# Shaping a minibinder against prefoldin subunit alpha

Target, prefoldin subunit alpha from Methanotorris: MNEEEIRQKLAVLETYNQQIQKLQEELVNIGLMKNEINKAIETLEGIKENDEVLFPIGAGAFVKAKVLEKDKVIVGIGANIFVDKNIDEVIKEFKKSVEDIEKAEAKGKEQIENTIKVARKIQKELEKELARIQKEQQEQQQK

Starting binder, 83 residues: SSSNVTLSTFVILFAEVKFPTPEEKKEFVEDIFELREEVNALGNSDDAETKAKKAELIEKFLKKYAKQAASAILLLNIVLQPN

In silico complex, binder last:
Amino acid sequence: MNEEEIRQKLAVLETYNQQIQKLQEELVNIGLMKNEINKAIETLEGIKENDEVLFPIGAGAFVKAKVLEKDKVIVGIGANIFVDKNIDEVIKEFKKSVEDIEKAEAKGKEQIENTIKVARKIQKELEKELARIQKEQQEQQQK
Amino acid sequence: SSSNVTLSTFVILFAEVKFPTPEEKKEFVEDIFELREEVNALGNSDDAETKAKKAELIEKFLKKYAKQAASAILLLNIVLQPN
């Protein structure tokens, strides 16, 4: 392997490392979204079963509240626009969103694993070449 | 920028949404980003007239993609974030 080939492989390896890091960041983001939606599902299911609920006010604190309308939920549809939807429909839609996120998480993890395997092969090739060069230099110096 | 992060999140989630045809899937992408441009063009005012115009655009989009309503709402909340 000549110097130009080594340089090209180092550039490819850096590209793979950047791709891995970016995808890891995205998996964190969609994981947080999933956790928030799952908490919303639990809350909505609890609203159906109880007259009183705990309303989070931040910093780990809650107030007791009664829900004015148990059968309707105000849902954001983007750009700070909100619509009324039936609670059973919202639970169903949120569960579907969790399914979509879980499929995306599985595919993202598979892509990370595949990219890591390719990057490791390149890294091992570079390590073997560096070891070969060091051995040649040591043999020349011990003459 | 934050728009690059939003686009990356959109891509990873959108890949798992089911459509009857690849053509409809492509049209969805074109439509949701065109919707974003239309909503952005209305500005950031919170007045009732501006909100009604934004709501009309978003509801028209959701009506077109009623079969993907859950996925469309999820993706809209990613694409149409407040400033």
């Amino acid at each position: 392997m000549n110097e130009e080939e080594i340089r090209q492989k180092l550039a490819v390896l850096e590209t793979y490392n950047q791709q891995i890091q970016k995808l890891q960041e995205e998996l964190v983001n969609i994981g947080l979204m999933k956790n928030e939606i799952n908490k919303a599902i639990e809350t909505l299911e609890g609203i159906k079963e109880n007259d009183e609920v705990l309303f989070p006010i931040g910093a780990g604190a809650f107030v007791k509240a009664k829900v004015l309308e148990k059968d309707k939920v105000i849902v954001g549809i983007g750009a700070n626009i909100f619509v009324d939807k039936n609670i059973d429909e919202v639970i169903k839609e949120f569960k579907k969103s969790v399914e979509d996120i879980e499929k995306a998480e599985a595919k993202g993890k598979e892509q990370i694993e595949n990219t890591i395997k390719v990057a490791r092969k390149i890294q091992k090739e570079l390590e073997k070449e560096l070891a070969r060069i060091q051995k040649e230099q040591q043999e020349q110096q011990q003459k | 920028s934050s728009s690059n992060v939003t686009l990356s999140t959109f891509v990873i989630l959108f890949a798992e949404v089911k459509f009857p045809t690849p053509e409809e899937k492509k049209e969805f992408v074109e439509d949701i980003f065109e919707l974003r441009e239309e909503v952005n063009a209305l500005g950031n005012s919170d007045d009732a007239e501006t909100k009604a115009k934004k709501a009309e655009l978003i509801e028209k989009f959701l009506k077109k993609y009623a079969k993907q309503a859950a996925s469309a709402i999820l993706l809209l909340n990613i694409v149409l974030q407040p400033n």

The site spans two target helices, one bearing Lys22, Glu26 and Ile30, the other Asp100, Ile101 and Ala104. It also includes the strands and turn from Val75 to Lys85. Binder helix 1 lies against the helices, helix 3 meets the strands, and helix 4 touches both regions.

All structures and outcomes here are predicted by a model, and no binding has been measured. Each mutant is made from the parent, the best binder so far, and compared with it. Mutations are always in the binder.

## Helix 1 and the surrounding contacts

What happens with Ser8 to Leu, Ala55 to Lys, Ala66 to Pro and Asn83 to Gln? Ser8 rests on target Glu26, Ala55 grazes target Ile81, and the others have no lasting contact. The mutant ranks about level, so the parent stays. Leu8 adds target Lys22 and Lys55 leans on Ile81, but binder Lys18 nears target Lys103, where repulsion may offset any gain.

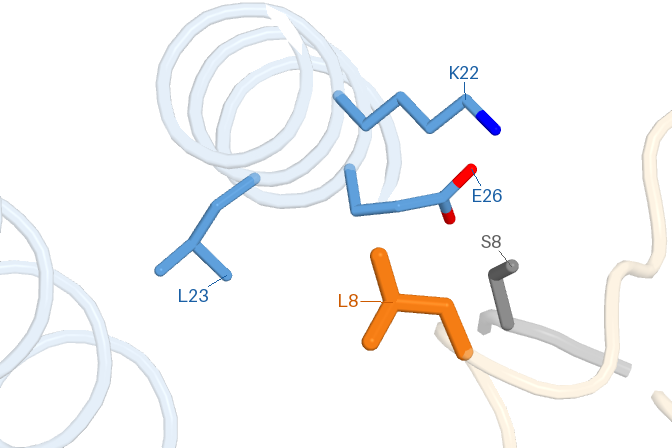
Ser8 to Leu beside target Lys22, Leu23 and Glu26, with the old side chain gray, the new one orange and target residues blue. The close-ups each come from a single predicted structure, whose polar contacts are dashed; the description keeps to bonds found in a majority of the models.

How does Lys54 to Gln fare with Leu76 to Ile? Lys54 lies against target Ile81, while Leu76 skims target Ile77 and Gly78. The pair ranks far lower, with no reliable placement on the target. Either lysine's long side chain or leucine's shape may help seat the binder on the strands.

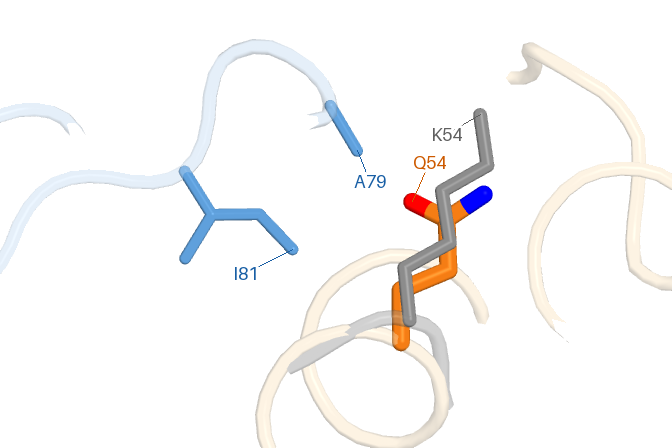
Lys54 to Gln near target Ala79 and Ile81.

What about Ser8 to Ile with Lys26 to Glu? Ser8 touches target Glu26, and binder Lys26 has no regular partner on the target. This mutant comes out behind in the prediction. Ile8 reaches target Lys22 and Glu26 just as leucine did, so the contacts do not explain the loss.

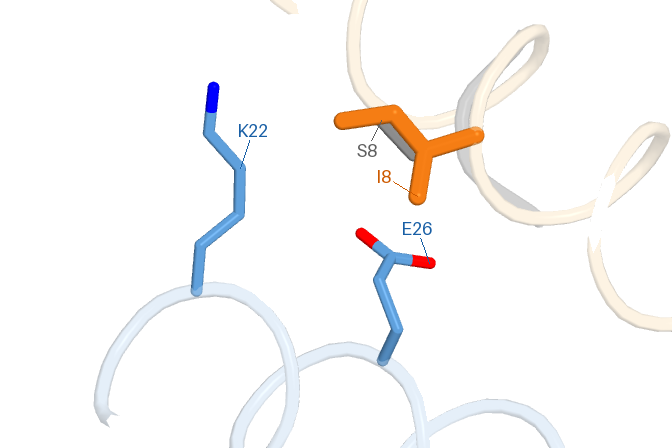
Ser8 to Ile beside target Lys22 and Glu26.

What does Phe10 to Ile do alone? The phenylalanine makes no persistent target contact. The modelled interaction gets stronger, and this mutant becomes the parent. Ile10 meets target Ile30, and binder Phe14 settles onto target Asp100, Ile101 and Ala104, although binder Thr9 loses a hydrogen bond to target Glu26. Removing the bulky ring probably lets helix 1 reseat and bury more nonpolar surface.

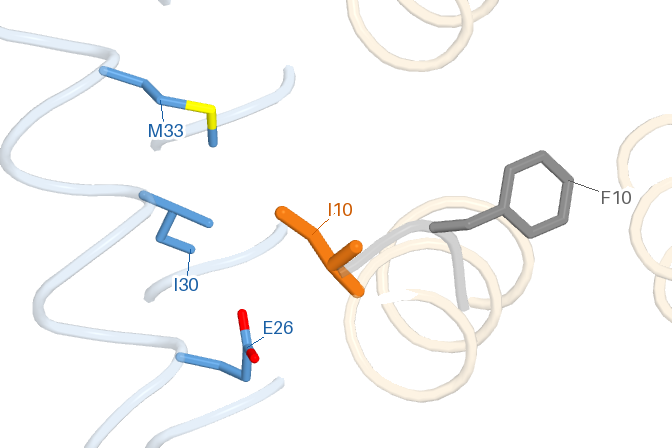
Phe10 to Ile with target Glu26, Ile30 and Met33.

## The central helical face and the tail

What follows from Leu13 to Tyr, Phe14 to Met, Lys18 to Gly and Leu76 to Trp? Leu13 now sits on target Ala104, Lys107 and Gly108, next to Phe14's patch. Lys18 forms a salt bridge with target Asp100, and Leu76 brushes the strand. The calculation strongly disfavors the set and finds no dependable pose. Crowding by the new rings, the removed charge and glycine's poor helix formation are all possible causes.

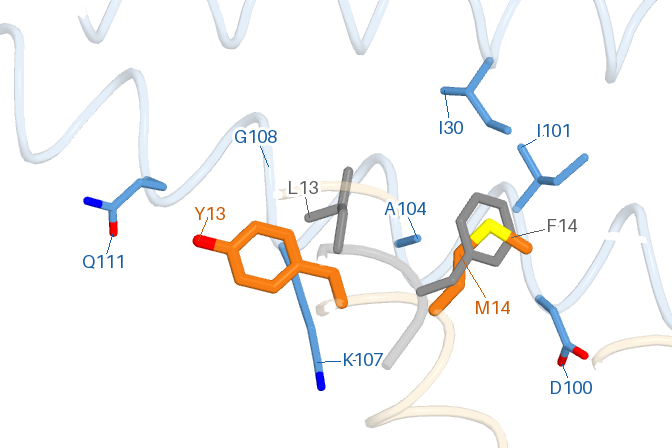
Leu13 to Tyr and Phe14 to Met near target Asp100, Ile101, Ala104 and Lys107.

Where does Glu16 to Ser with Leu80 to Ile rank? Glu16 touches target Lys107, while Leu80 covers target Gly78 and Ala79 and shares a backbone hydrogen bond with the latter. It ranks far below the parent. Ser16 keeps its partner and the backbone bond survives, but Ile80 loses Gly78 and binder Ile58 leaves target Ile81. Isoleucine's branch near the backbone may disturb the fit at the turn, though Ser16 could contribute.

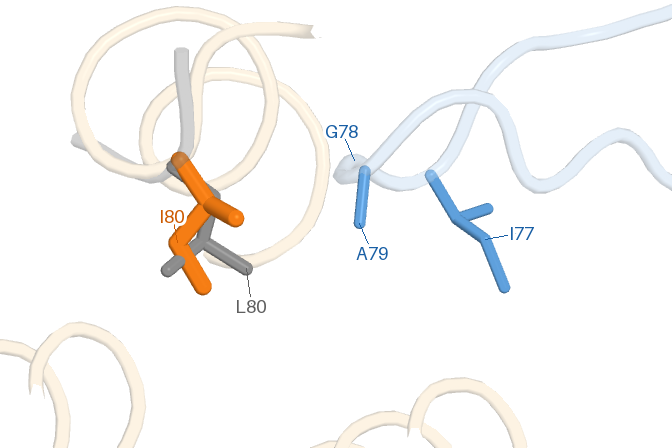
Leu80 to Ile beside target Ile77, Gly78 and Ala79.

How do the chain ends respond to Val5 to Glu and Pro82 to Tyr? Val5 has no settled contact, and Pro82 only grazes target Asn80. The mutant underperforms badly in silico. Glu5 just reaches target Lys22, and Tyr82 finds no partner. Target Ile77 gains contact with binder Asn77 but loses binder Leu62. Proline's rigidity may help position the tail.

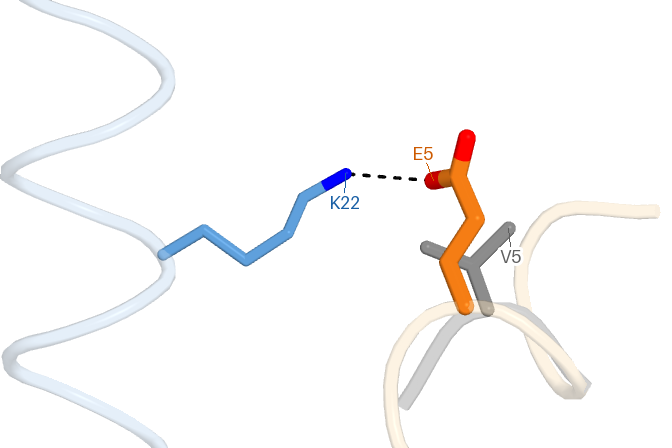
Val5 to Glu near target Lys22.

## Helices 3 and 4 and the chain ends

What comes of Val17 to Ala, Lys18 to Gln, Ile58 to Phe and Glu59 to Ile? On the target, Val17 touches Lys103 and Ala104, Lys18 pairs with Asp100, and Ile58 spans Ile77 and Ile81. Glu59 has no steady partner. The modelled interaction gets much weaker, leaving the pose uncertain. Disturbing the helical and strand patches together may be too much.

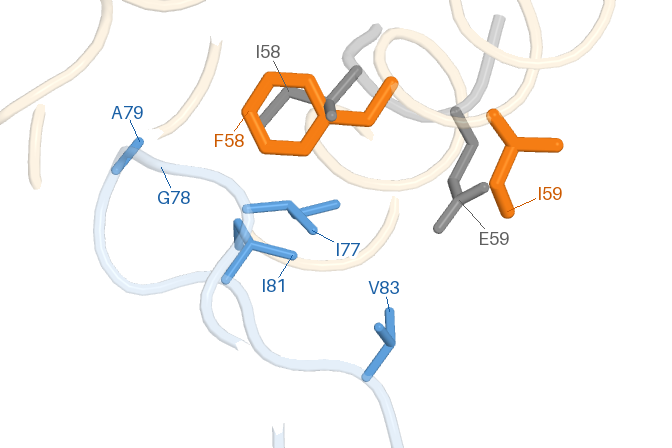
Ile58 to Phe and Glu59 to Ile near target Ile77, Ile81 and Val83.

Does Ala55 to Ser shift the ranking? The alanine lightly touches target Ile81. The prediction is essentially unchanged, and the parent is kept. Serine makes the same glancing contact, suggesting that this edge has room for a small polar group.

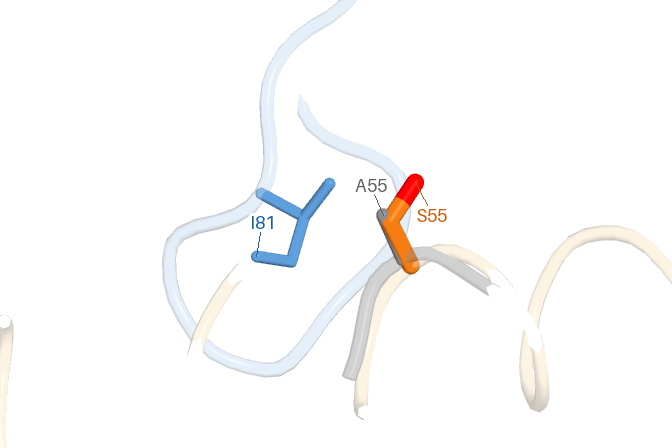
Ala55 to Ser beside target Ile81.

What is the effect of Ala70 to Lys with Asn77 to Phe? Ala70 rests on target Lys96, and Asn77 hydrogen bonds to the backbone of target Gly76 and Gly78. The pair comes out far behind, without a trustworthy predicted pose. A phenyl ring cannot make those bonds, and the added lysine may repel Lys96.

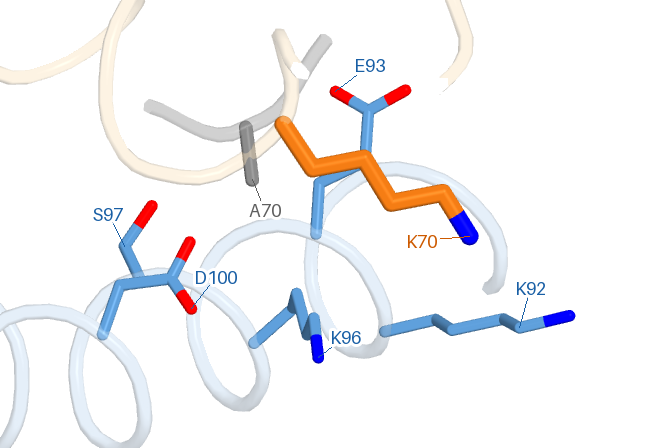
Ala70 to Lys, overlaid on the parent's pose, near target Glu93, Lys96 and Ser97.

And Val5 to Ala with Pro82 to Gln? In the parent, Val5 lacks a stable partner and Pro82 skims target Asn80. The calculation heavily disfavors this mutant. Ala5 scarcely reaches target Lys22, and Gln82 holds no contact. A second loss without proline fits a role in shaping the tail, but position 5 changes both times too.

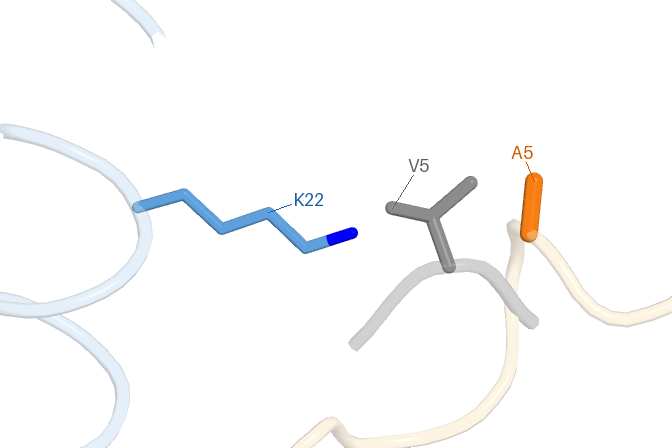
Val5 to Ala near target Lys22.

## The nonpolar patches and their neighbours

How does Leu13 to His combine with Asn77 to Phe? Leu13 lies over target Ala104, Lys107 and Gly108, while Asn77 bonds to the target strand's backbone. The mutant ranks much lower and cannot be placed with confidence. Histidine may be too polar here, but Phe77, shared with an earlier large loss, could be enough.

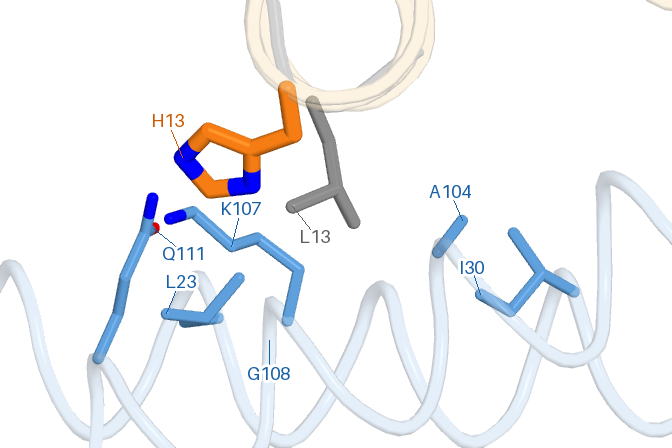
Leu13 to His, overlaid on the parent's pose, near target Ala104, Lys107 and Gly108.

What does Thr9 to Tyr bring? The threonine rests against target Glu26. The modelled interaction gets weaker, even though Tyr9 keeps Glu26 and adds target Leu27, Ile30 and Ala104. Fitting a large ring there may strain the surrounding interface or bury its hydroxyl without a partner.

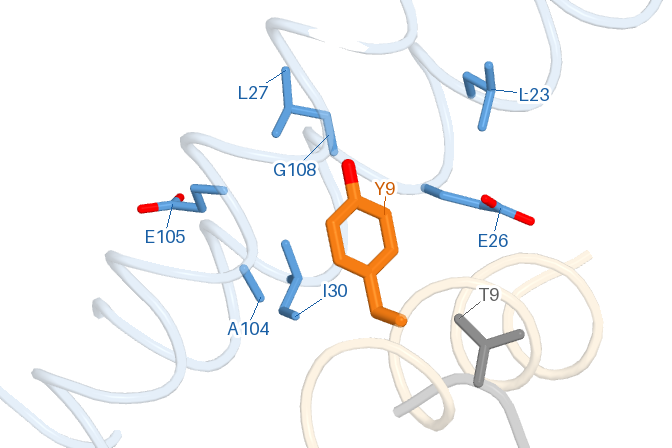
Thr9 to Tyr, with the parent overlaid on the new pose, near target Glu26, Leu27, Ile30 and Ala104.

Where do Leu13 to Gln and Ala70 to Val lead? Leu13 covers the patch around target Ala104, and Ala70 meets target Lys96. The mutant falls far behind in the prediction, with no clear pose. Glutamine probably suits that nonpolar patch poorly, though valine could also unsettle helix 4.

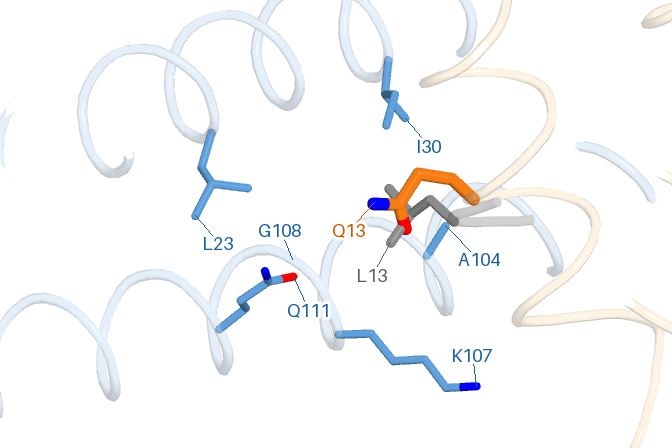
Leu13 to Gln near target Ile30, Ala104, Lys107 and Gly108.

What about Ile58 to Gln by itself? Ile58 nestles against target Ile77 and Ile81. The mutant greatly underperforms in silico, and no convincing complex emerges. Here the loss belongs to one position, likely because a polar amide is a poor partner for two isoleucines.

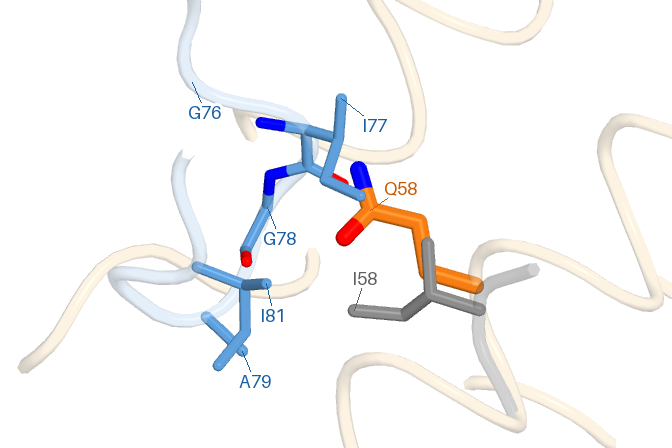
Ile58 to Gln, overlaid on the parent's pose, beside target Ile77 and Ile81.

## Around target Lys22 and Glu26

How do Thr9 to Asp, Leu13 to Ser, Glu59 to Phe and Asn77 to His fare together? Thr9 touches target Glu26, Leu13 the target's Ala104 patch, and Asn77 its strand backbone, while Glu59 has no fixed contact. The set is strongly disfavored by the calculation.

Asp9 forms a salt bridge with target Lys22, Ser13 hydrogen bonds to target Glu26, and Phe59 meets target Ile77 and Val83. However, His77 only brushes the strand, and binder Phe14, Leu62 and Leu80 lose target Ala104, Ile77 and Ala79, respectively. The binder seems to shift, trading central contacts for less useful ones.

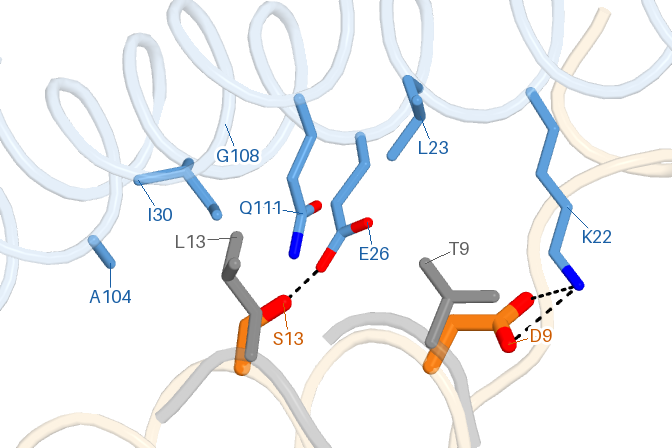
Leu13 to Ser and Thr9 to Asp near target Lys22, Glu26 and Ala104.

What happens with Thr6 to Ser and Ala55 to Lys? Thr6 leans on target Glu26, and Ala55 grazes target Ile81. The pair ranks higher and becomes the parent. Ser6 hydrogen bonds to Glu26, while Lys55 lies against Ile81, presumably through its long carbon chain. Either could help, although Lys55 also appeared in a mutant that ranked level.

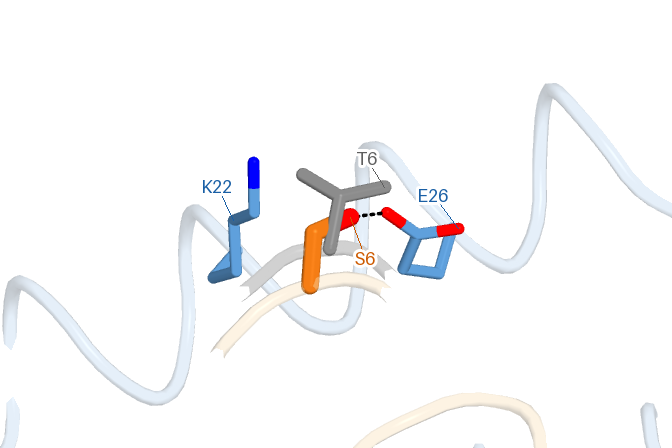
Thr6 to Ser beside target Lys22 and Glu26.

What results from Val5 to Glu, Thr9 to Ile, Ala69 to Ile and Ser71 to Thr? Val5 and Ala69 lack steady partners, Thr9 touches target Glu26, and Ser71 hydrogen bonds to target Asp100. The mutant comes out ahead in the prediction, and all four mutations are kept.

Glu5 forms a salt bridge with target Lys22, Ile9 spans target Lys22 and Glu26, and Ile69 reaches target Glu93. Thr71 preserves the Asp100 bond, and binder Ile73 gains target Ile77. The set probably works by extending the edges while sparing the centre. The presence of Glu5 here also points toward the replacement of Pro82 as the earlier problem.

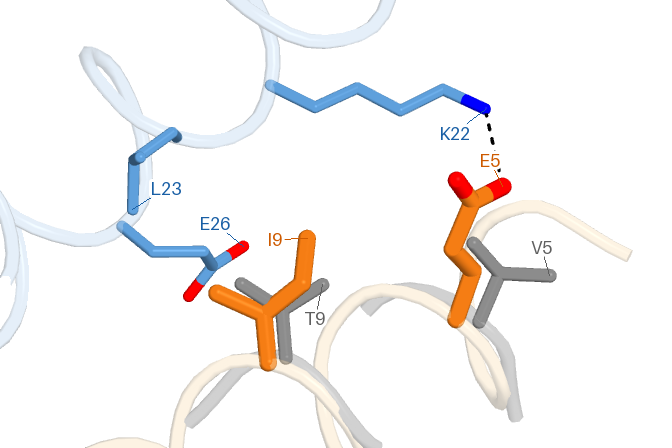
Thr9 to Ile and Val5 to Glu beside target Lys22, Leu23 and Glu26.

## The whole interface

The best design ranks far above the start in the prediction. It carries Val5 to Glu, Thr6 to Ser, Thr9 to Ile, Phe10 to Ile, Ala55 to Lys, Ala69 to Ile and Ser71 to Thr.

Final sequence: SSSNESLSIIVILFAEVKFPTPEEKKEFVEDIFELREEVNALGNSDDAETKAKKKELIEKFLKKYAKQIATAILLLNIVLQPN

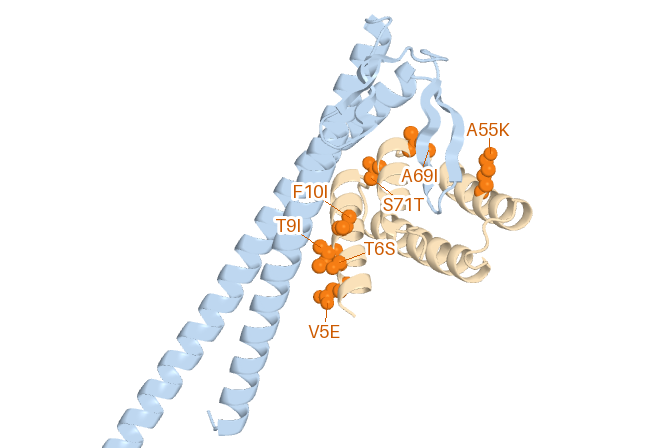
The final complex, with the target pale blue, the binder pale orange and side chains that differ from the start as orange spheres.

The predictions favor a nonpolar binder face of Leu13, Phe14 and Val17 around target Ala104, with Ile rather than Phe at position 10. They also favor aliphatic Ile58, Leu62 and Ile73 over the patch formed by target Ile77 and Ile81. Among these positions, only 10 and 58 are tested singly.

The favored polar contacts join binder Asn77 and the Leu80 backbone to the target's backbone at the turn, and binder Lys18 and Thr71 to target Asp100. At the rim, an acid at binder position 5 faces target Lys22, and a small hydroxyl side chain at 6 faces target Glu26.

The calculations argue against a polar side chain at binder position 58 and a large ring at 9. Less certainly, because the mutations come in groups, they disfavor replacing Leu13, Asn77, Leu80 or Pro82. Added contacts tend to be favored only when the central ones stay intact.